The binder covers a surface of a YgiT-type zinc finger protein from Methanomicrobiales that runs from the loops near its amino terminus, across strands rich in hydrophobic side chains, to a helix carrying several charged ones. The binder is an 88-residue miniprotein that meets this surface mainly with its third and fourth helices.

Target sequence: MIPERCSYCKGNLKEGNTEFMVRVGEEVIIIRDIPAYICDQCGEVFFTPDISRKIDKIMEDAHKGRICCKPVAAGEVKLEV

Starting binder sequence: SKERKEELREQLRELLAEFLRDGNLDPANVRKAVDIAKGMPEYKDVLEHILSIVERYPDLNSFPKKVIRDHFAMMIDALEEEIAALEN

All structures and binding outcomes here come from a structure prediction model, and none from an experiment. Each variant makes one mutation in the incumbent, the best design so far, and is compared with it. The starting binder is the first incumbent.

## Variant 1: Arg69Met

Arg69, on the binder's fourth helix, forms a hydrogen bond with target Tyr8 and a salt bridge with target Glu44. With methionine in its place, predicted binding is about the same, and the incumbent stays. Met69 bonds to Tyr8 through its backbone, while the salt bridge and a few contacts with the target helix disappear. This suggests that the salt bridge is dispensable.

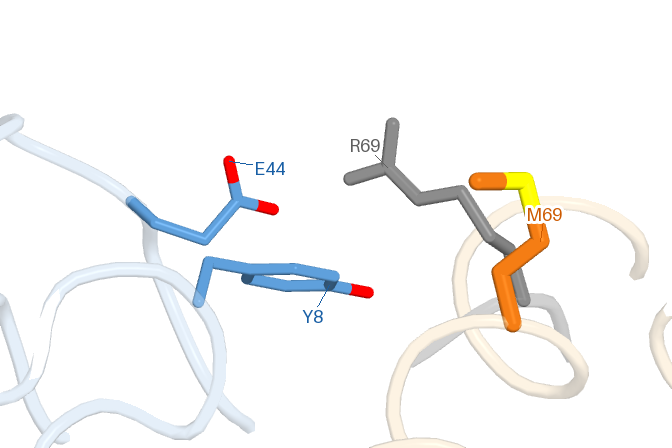
Arg69Met beside target Tyr8 and Glu44, with the old side chain in gray, the new one in orange and target residues in blue. Each close-up shows one of several predicted models, with close polar atoms joined by dashes; the text goes by what most predictions agree on, which may be fewer bonds.

## Variant 2: Ser62Pro

Proline replaces Ser62, which begins the fourth helix and makes a backbone hydrogen bond to target His63. The variant is predicted to bind more weakly and is set aside. The model cannot place it reliably. Proline lacks an amide hydrogen and restricts the backbone, either of which could disturb this junction.

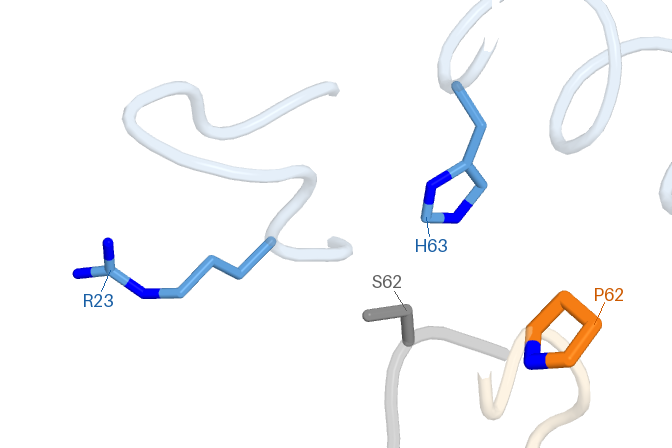
Ser62Pro laid onto the incumbent's pose, near target Arg23 and His63.

## Variant 3: Ala85Glu

Ala85 lies near the far end of the fourth helix and has no lasting contact with the target. Mutating it to glutamate leaves predicted binding essentially unchanged, so alanine stays. Glu85 finds no regular partner either, which probably explains why the added charge matters so little.

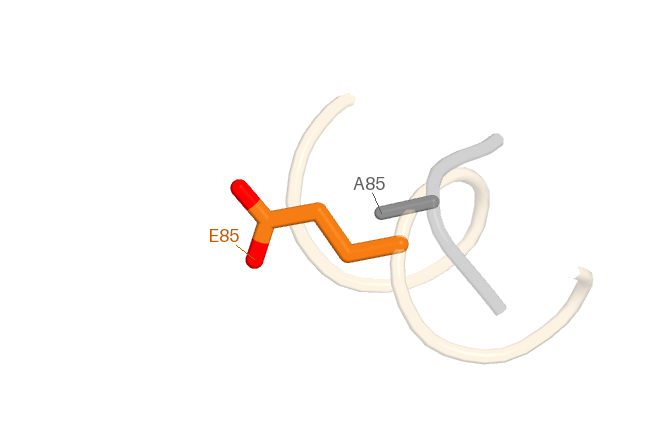
Ala85Glu, with no target residue near enough to draw.

## Variant 4: Tyr57Arg

In the loop between the two contacting helices, binder Tyr57 rests against target His63 and hydrogen bonds to the backbone of target Glu60. The arginine variant is about as likely to bind, by the model, and is not adopted. Arg57 still touches His63, but the binder shifts. Its Phe63 gains packing while its Asp45 loses a salt bridge to target Arg53, so gains and losses may cancel.

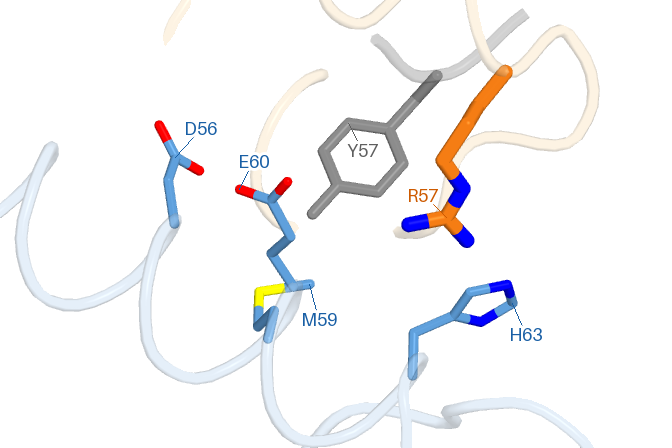
Tyr57Arg with target Asp56, Met59, Glu60 and His63.

## Variant 5: Met74Phe

Met74, on the fourth helix, nestles against target Pro3 and Phe46. Predicted binding is weaker with phenylalanine, and methionine is retained. No dependable arrangement of the complex emerges. Both side chains are hydrophobic, but a rigid ring may not fit a space that flexible methionine can adapt to.

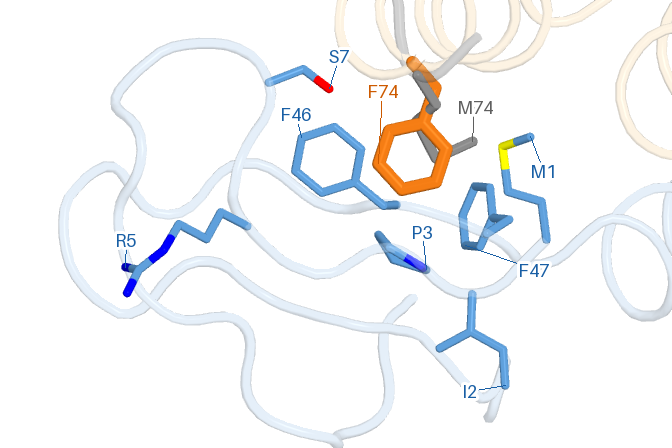
Met74Phe among target residues including Ile2, Pro3 and Phe46.

## Variant 6: Arg69Pro

Binder Arg69, the partner of target Tyr8 and Glu44, now becomes proline. By the model, this variant is less likely to bind, and it is dropped. Its position on the target is uncertain. Since methionine gives up the salt bridge without penalty, the likelier cause is that proline interrupts the helix's backbone hydrogen bonding.

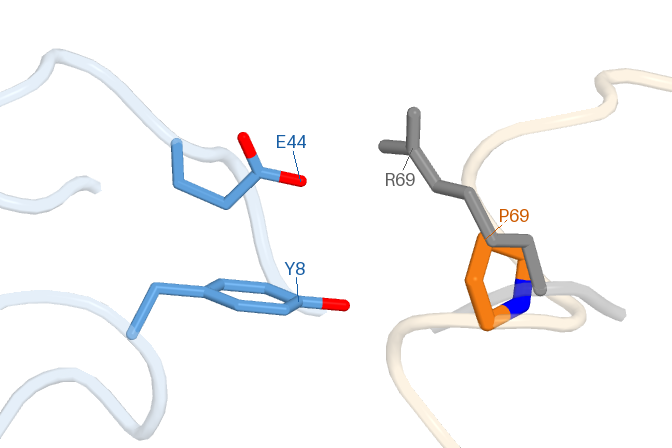
Arg69Pro next to target Tyr8 and Glu44.

## Variant 7: Val46Ala

Val46, on the binder's third helix, leans on target Pro49. Trimming it to alanine weakens predicted binding, so valine remains. The model settles on no clear binding mode. The two lost methyl groups may have filled space against Pro49 or supported the binder's own core.

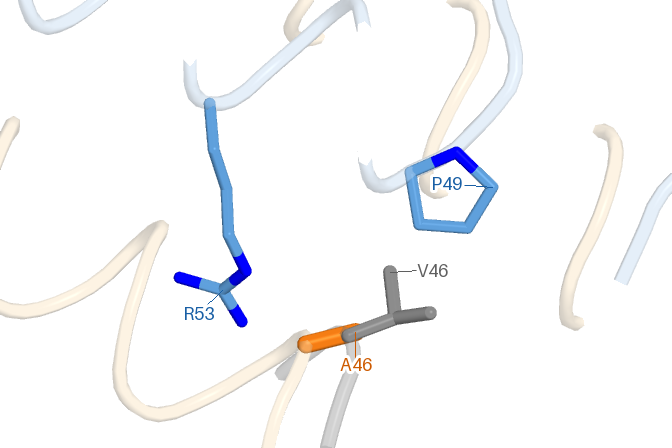
Val46Ala with target Pro49 and Arg53.

## Variant 8: Asp77Arg

Asp77, on the fourth helix, hydrogen bonds to target Ser7 and pairs with the positive charge of target Lys10. With arginine here, the binder is predicted to bind more weakly, and the incumbent stands. The new contacts cannot be read with confidence, but reversing the charge plausibly turns attraction to Lys10 into repulsion.

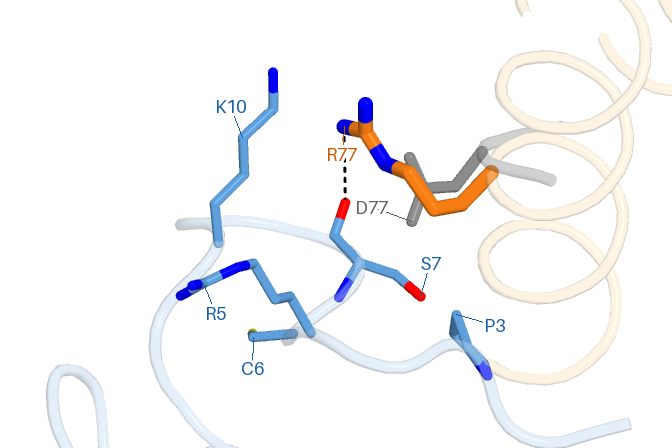
Asp77Arg facing target residues including Arg5, Ser7 and Lys10.

## Variant 9: Arg69Asn

Asparagine, a short polar residue, takes the place of binder Arg69 beside target Tyr8 and Glu44. Predicted binding is weaker, and the mutation is not kept. There is no trustworthy structure to explain why, and the methionine variant argues against blaming the lost charge alone.

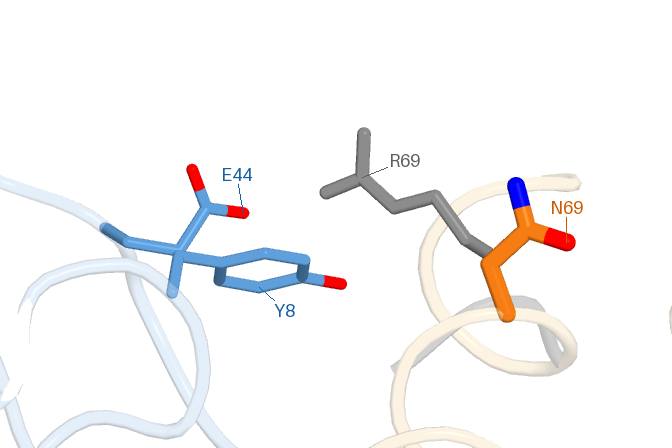
Arg69Asn near target Tyr8 and Glu44.

## Variant 10: Asp70Leu

Asp70, on the fourth helix, hydrogen bonds to target Tyr8 and touches target Phe46, but also sits near the like charge of target Glu44. Leucine makes the design less likely to bind, by the model, so aspartate stays. The complex is left poorly defined. The acidic group apparently contributes more than any repulsion costs.

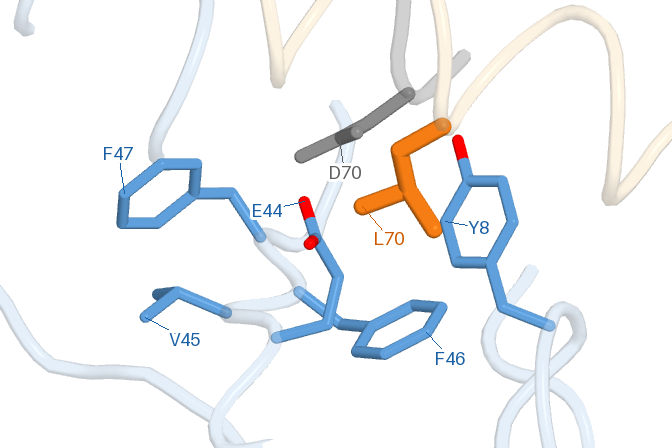
Asp70Leu with target Tyr8, Glu44, Val45, Phe46 and Phe47.

## Variant 11: Met75Arg

Arginine replaces Met75, a fourth-helix residue lying against target Met1. This variant is predicted to bind more weakly and is discarded. The model finds no convincing placement for it, perhaps because a charged group is costly where nonpolar side chains meet.

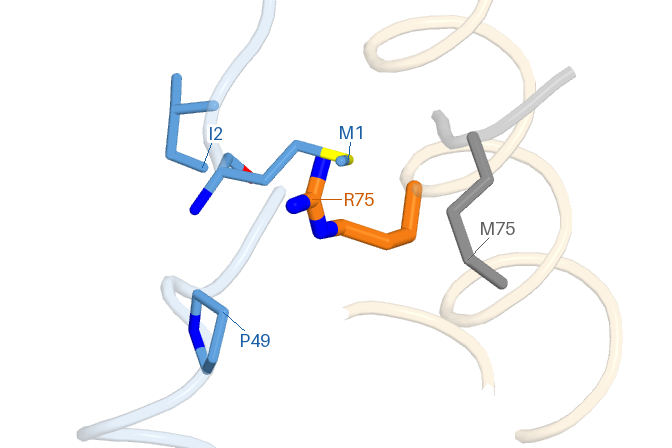
Met75Arg superimposed on the incumbent's pose, with target Met1, Ile2 and Pro49.

## Variant 12: His71Tyr

His71, midway along the fourth helix, contacts target Pro49 and Ser52 and hydrogen bonds to the latter. With tyrosine, predicted binding is stronger, and this variant becomes the incumbent.

Tyr71 preserves the packing and adds hydrogen bonds to the target backbone at Phe47 and Thr48. Its longer reach probably brings the hydroxyl to groups that histidine cannot touch. Other contacts adjust too: binder His49 moves its hydrogen bond from target Asp56 to Ser52, and binder Asn61 meets target Val22.

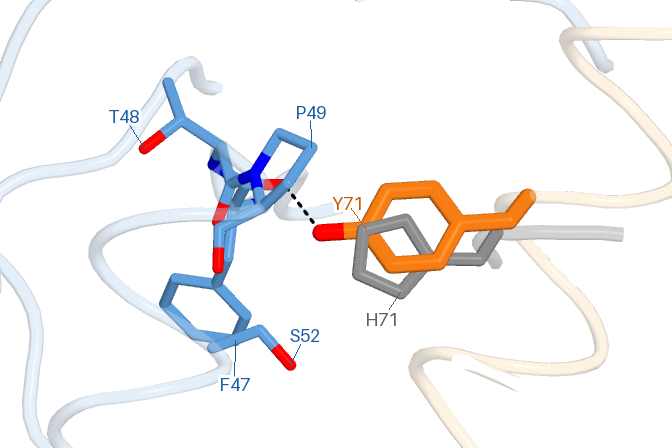
His71Tyr beside target Phe47, Thr48, Pro49 and Ser52.

## Variant 13: His49Phe

On the third helix, His49 now hydrogen bonds to target Ser52 and lies against both it and target Arg53. The phenylalanine variant is predicted to bind more tightly, so Phe49 is carried forward with Tyr71.

The new ring gives up the hydrogen bond but spreads across target Ser52, Arg53 and Asp56, and binder Tyr57 regains its contact with target His63. Covering this face of the target helix seems to be worth more than a polar bond that water could also supply.

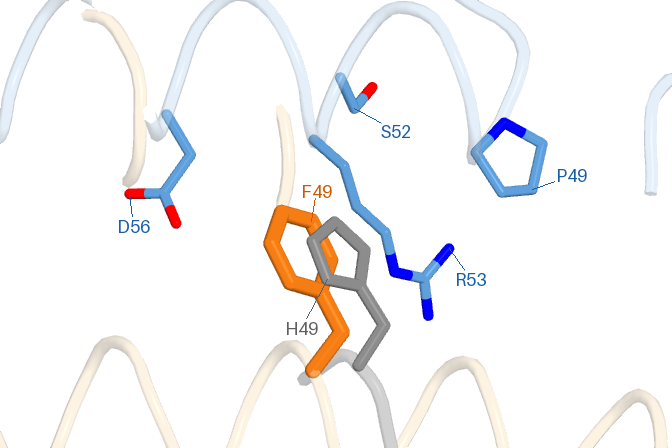
His49Phe with target Pro49, Ser52, Arg53 and Asp56.

## Variant 14: Ile53Asn

Ile53, one turn further along the binder's third helix, only grazes target Asp56. When it becomes asparagine, predicted binding is far weaker, and isoleucine is kept. The model no longer docks the binder with any certainty. So slight a contact hardly explains the loss; isoleucine may instead help hold the binder's helices together.

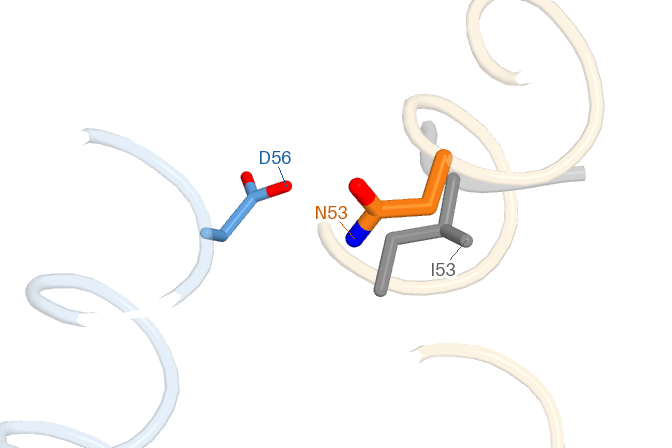
Ile53Asn laid onto the incumbent's pose, beside target Asp56.

## Variant 15: Arg56His

Binder Arg56, at the end of the third helix, forms a salt bridge with target Asp56. Histidine here gives weaker predicted binding, leaving the incumbent in place. His56 holds no consistent contact, although binder Tyr57 picks up a hydrogen bond to the aspartate. Shorter and mostly uncharged, histidine is probably a poor partner for this acidic patch.

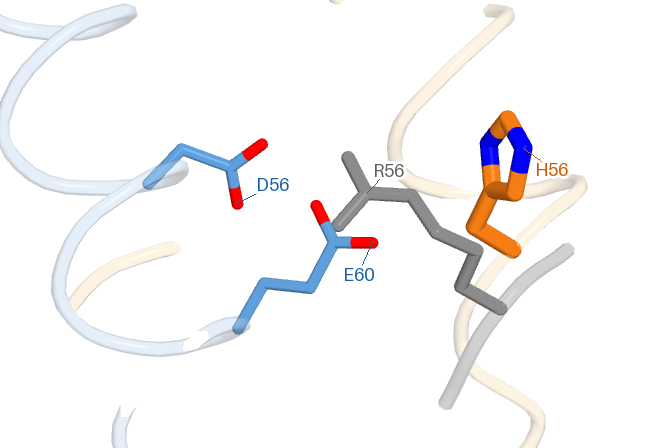
Arg56His opposite target Asp56 and Glu60.

## Variant 16: Asp70Asn

Binder Asp70 still contacts target Tyr8 and Phe46, close to the negative charge of target Glu44. Asparagine keeps its shape while removing its charge. By the model, the variant is far less likely to bind, and it is rejected.

The contacts do not account for this. Asn70 keeps both partners and adds hydrogen bonds to Glu44 and the backbone of target Val45, with mixed gains and losses elsewhere. Taken with the leucine variant, the result suggests that the carboxylate itself matters, and it shows that more contacts need not mean tighter predicted binding.

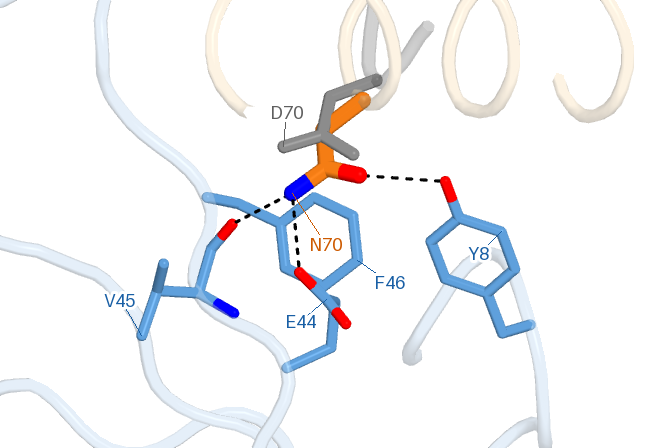
Asp70Asn among target Tyr8, Glu44, Val45 and Phe46.

## Variant 17: Pro64Tyr

Pro64, early in the fourth helix, touches target Phe20 and Met59 in the starting design but has no persistent partner in the incumbent. With tyrosine, the binder is predicted to bind far more tightly. Tyr64 joins Phe49 and Tyr71 in the new incumbent.

The tyrosine hydrogen bonds to target Asp56 and lies against both it and Met59, while a few contacts elsewhere lapse. It likely fills a gap that proline cannot span, and removing proline may also let the backbone adjust.

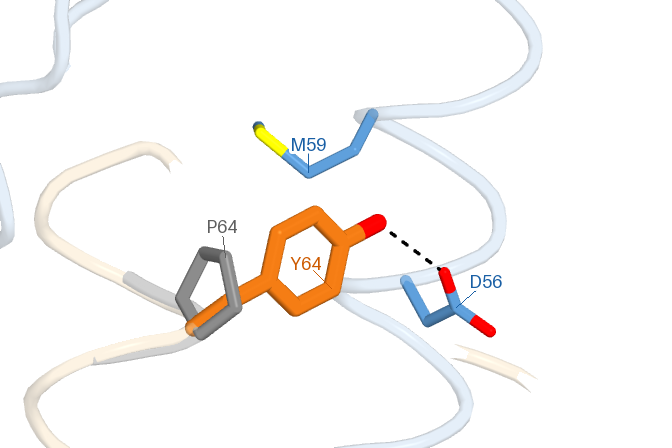
Pro64Tyr with target Asp56 and Met59.

## Variant 18: Arg69Gly

Glycine removes the whole side chain of binder Arg69, which still bonds to target Tyr8 and Glu44. Predicted binding hardly changes, and arginine stays. Gly69 merely brushes Tyr8. As with methionine, the arginine's contacts appear to add little, although this variant is tested in a different incumbent.

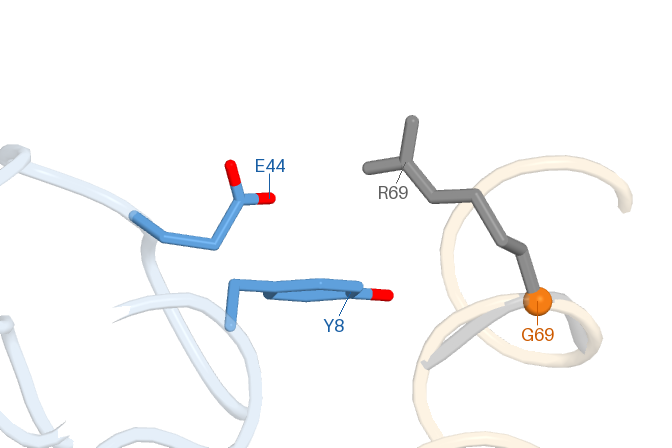
Arg69Gly alongside target Tyr8 and Glu44.

## What this target wants

The best design is variant 17, which carries His49Phe, Pro64Tyr and His71Tyr. Its predicted binding is far stronger than that of the start, and its interface is modelled with confidence.

Final binder sequence: SKERKEELREQLRELLAEFLRDGNLDPANVRKAVDIAKGMPEYKDVLEFILSIVERYPDLNSFYKKVIRDYFAMMIDALEEEIAALEN

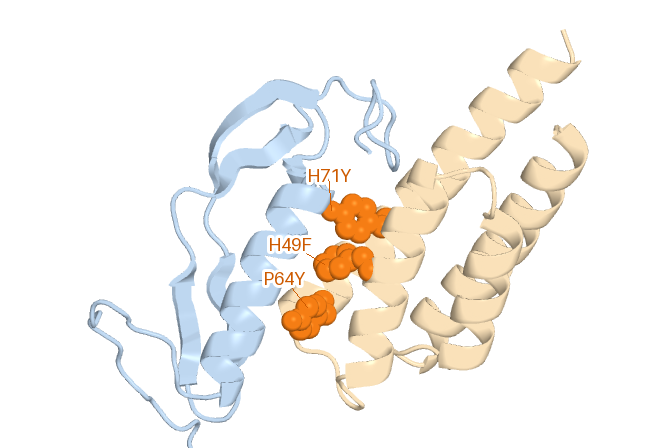
The final complex, with the target in pale blue, the binder in pale orange and side chains that differ from the start as orange spheres.

The predictions favor aromatic side chains along the target helix. At binder position 49, phenylalanine covers target Ser52, Arg53 and Asp56. At 64 and 71, tyrosine combines packing with hydrogen bonds, the first to target Asp56 and the second to target Ser52 and the backbone of Phe47 and Thr48. Binder Phe63 and Lys66 cover the hydrophobic strands in the model, though no variant tests them.

Around this center, the model prefers the binder to keep its nonpolar Val46, Ile53, Met74 and Met75. It also favors Arg56 facing target Asp56 and Glu60, Asp70 beside target Tyr8, and Asp77 facing target Ser7 and Lys10. Binder positions 57 and 85 tolerate the mutations tried, and 69 accepts methionine or glycine but not asparagine.

The changes to avoid, by these predictions, are proline at 62 or 69, a smaller side chain at 46, a rigid ring at 74, polar or charged groups at 53 and 75, and loss or reversal of the charges at 56, 70 and 77.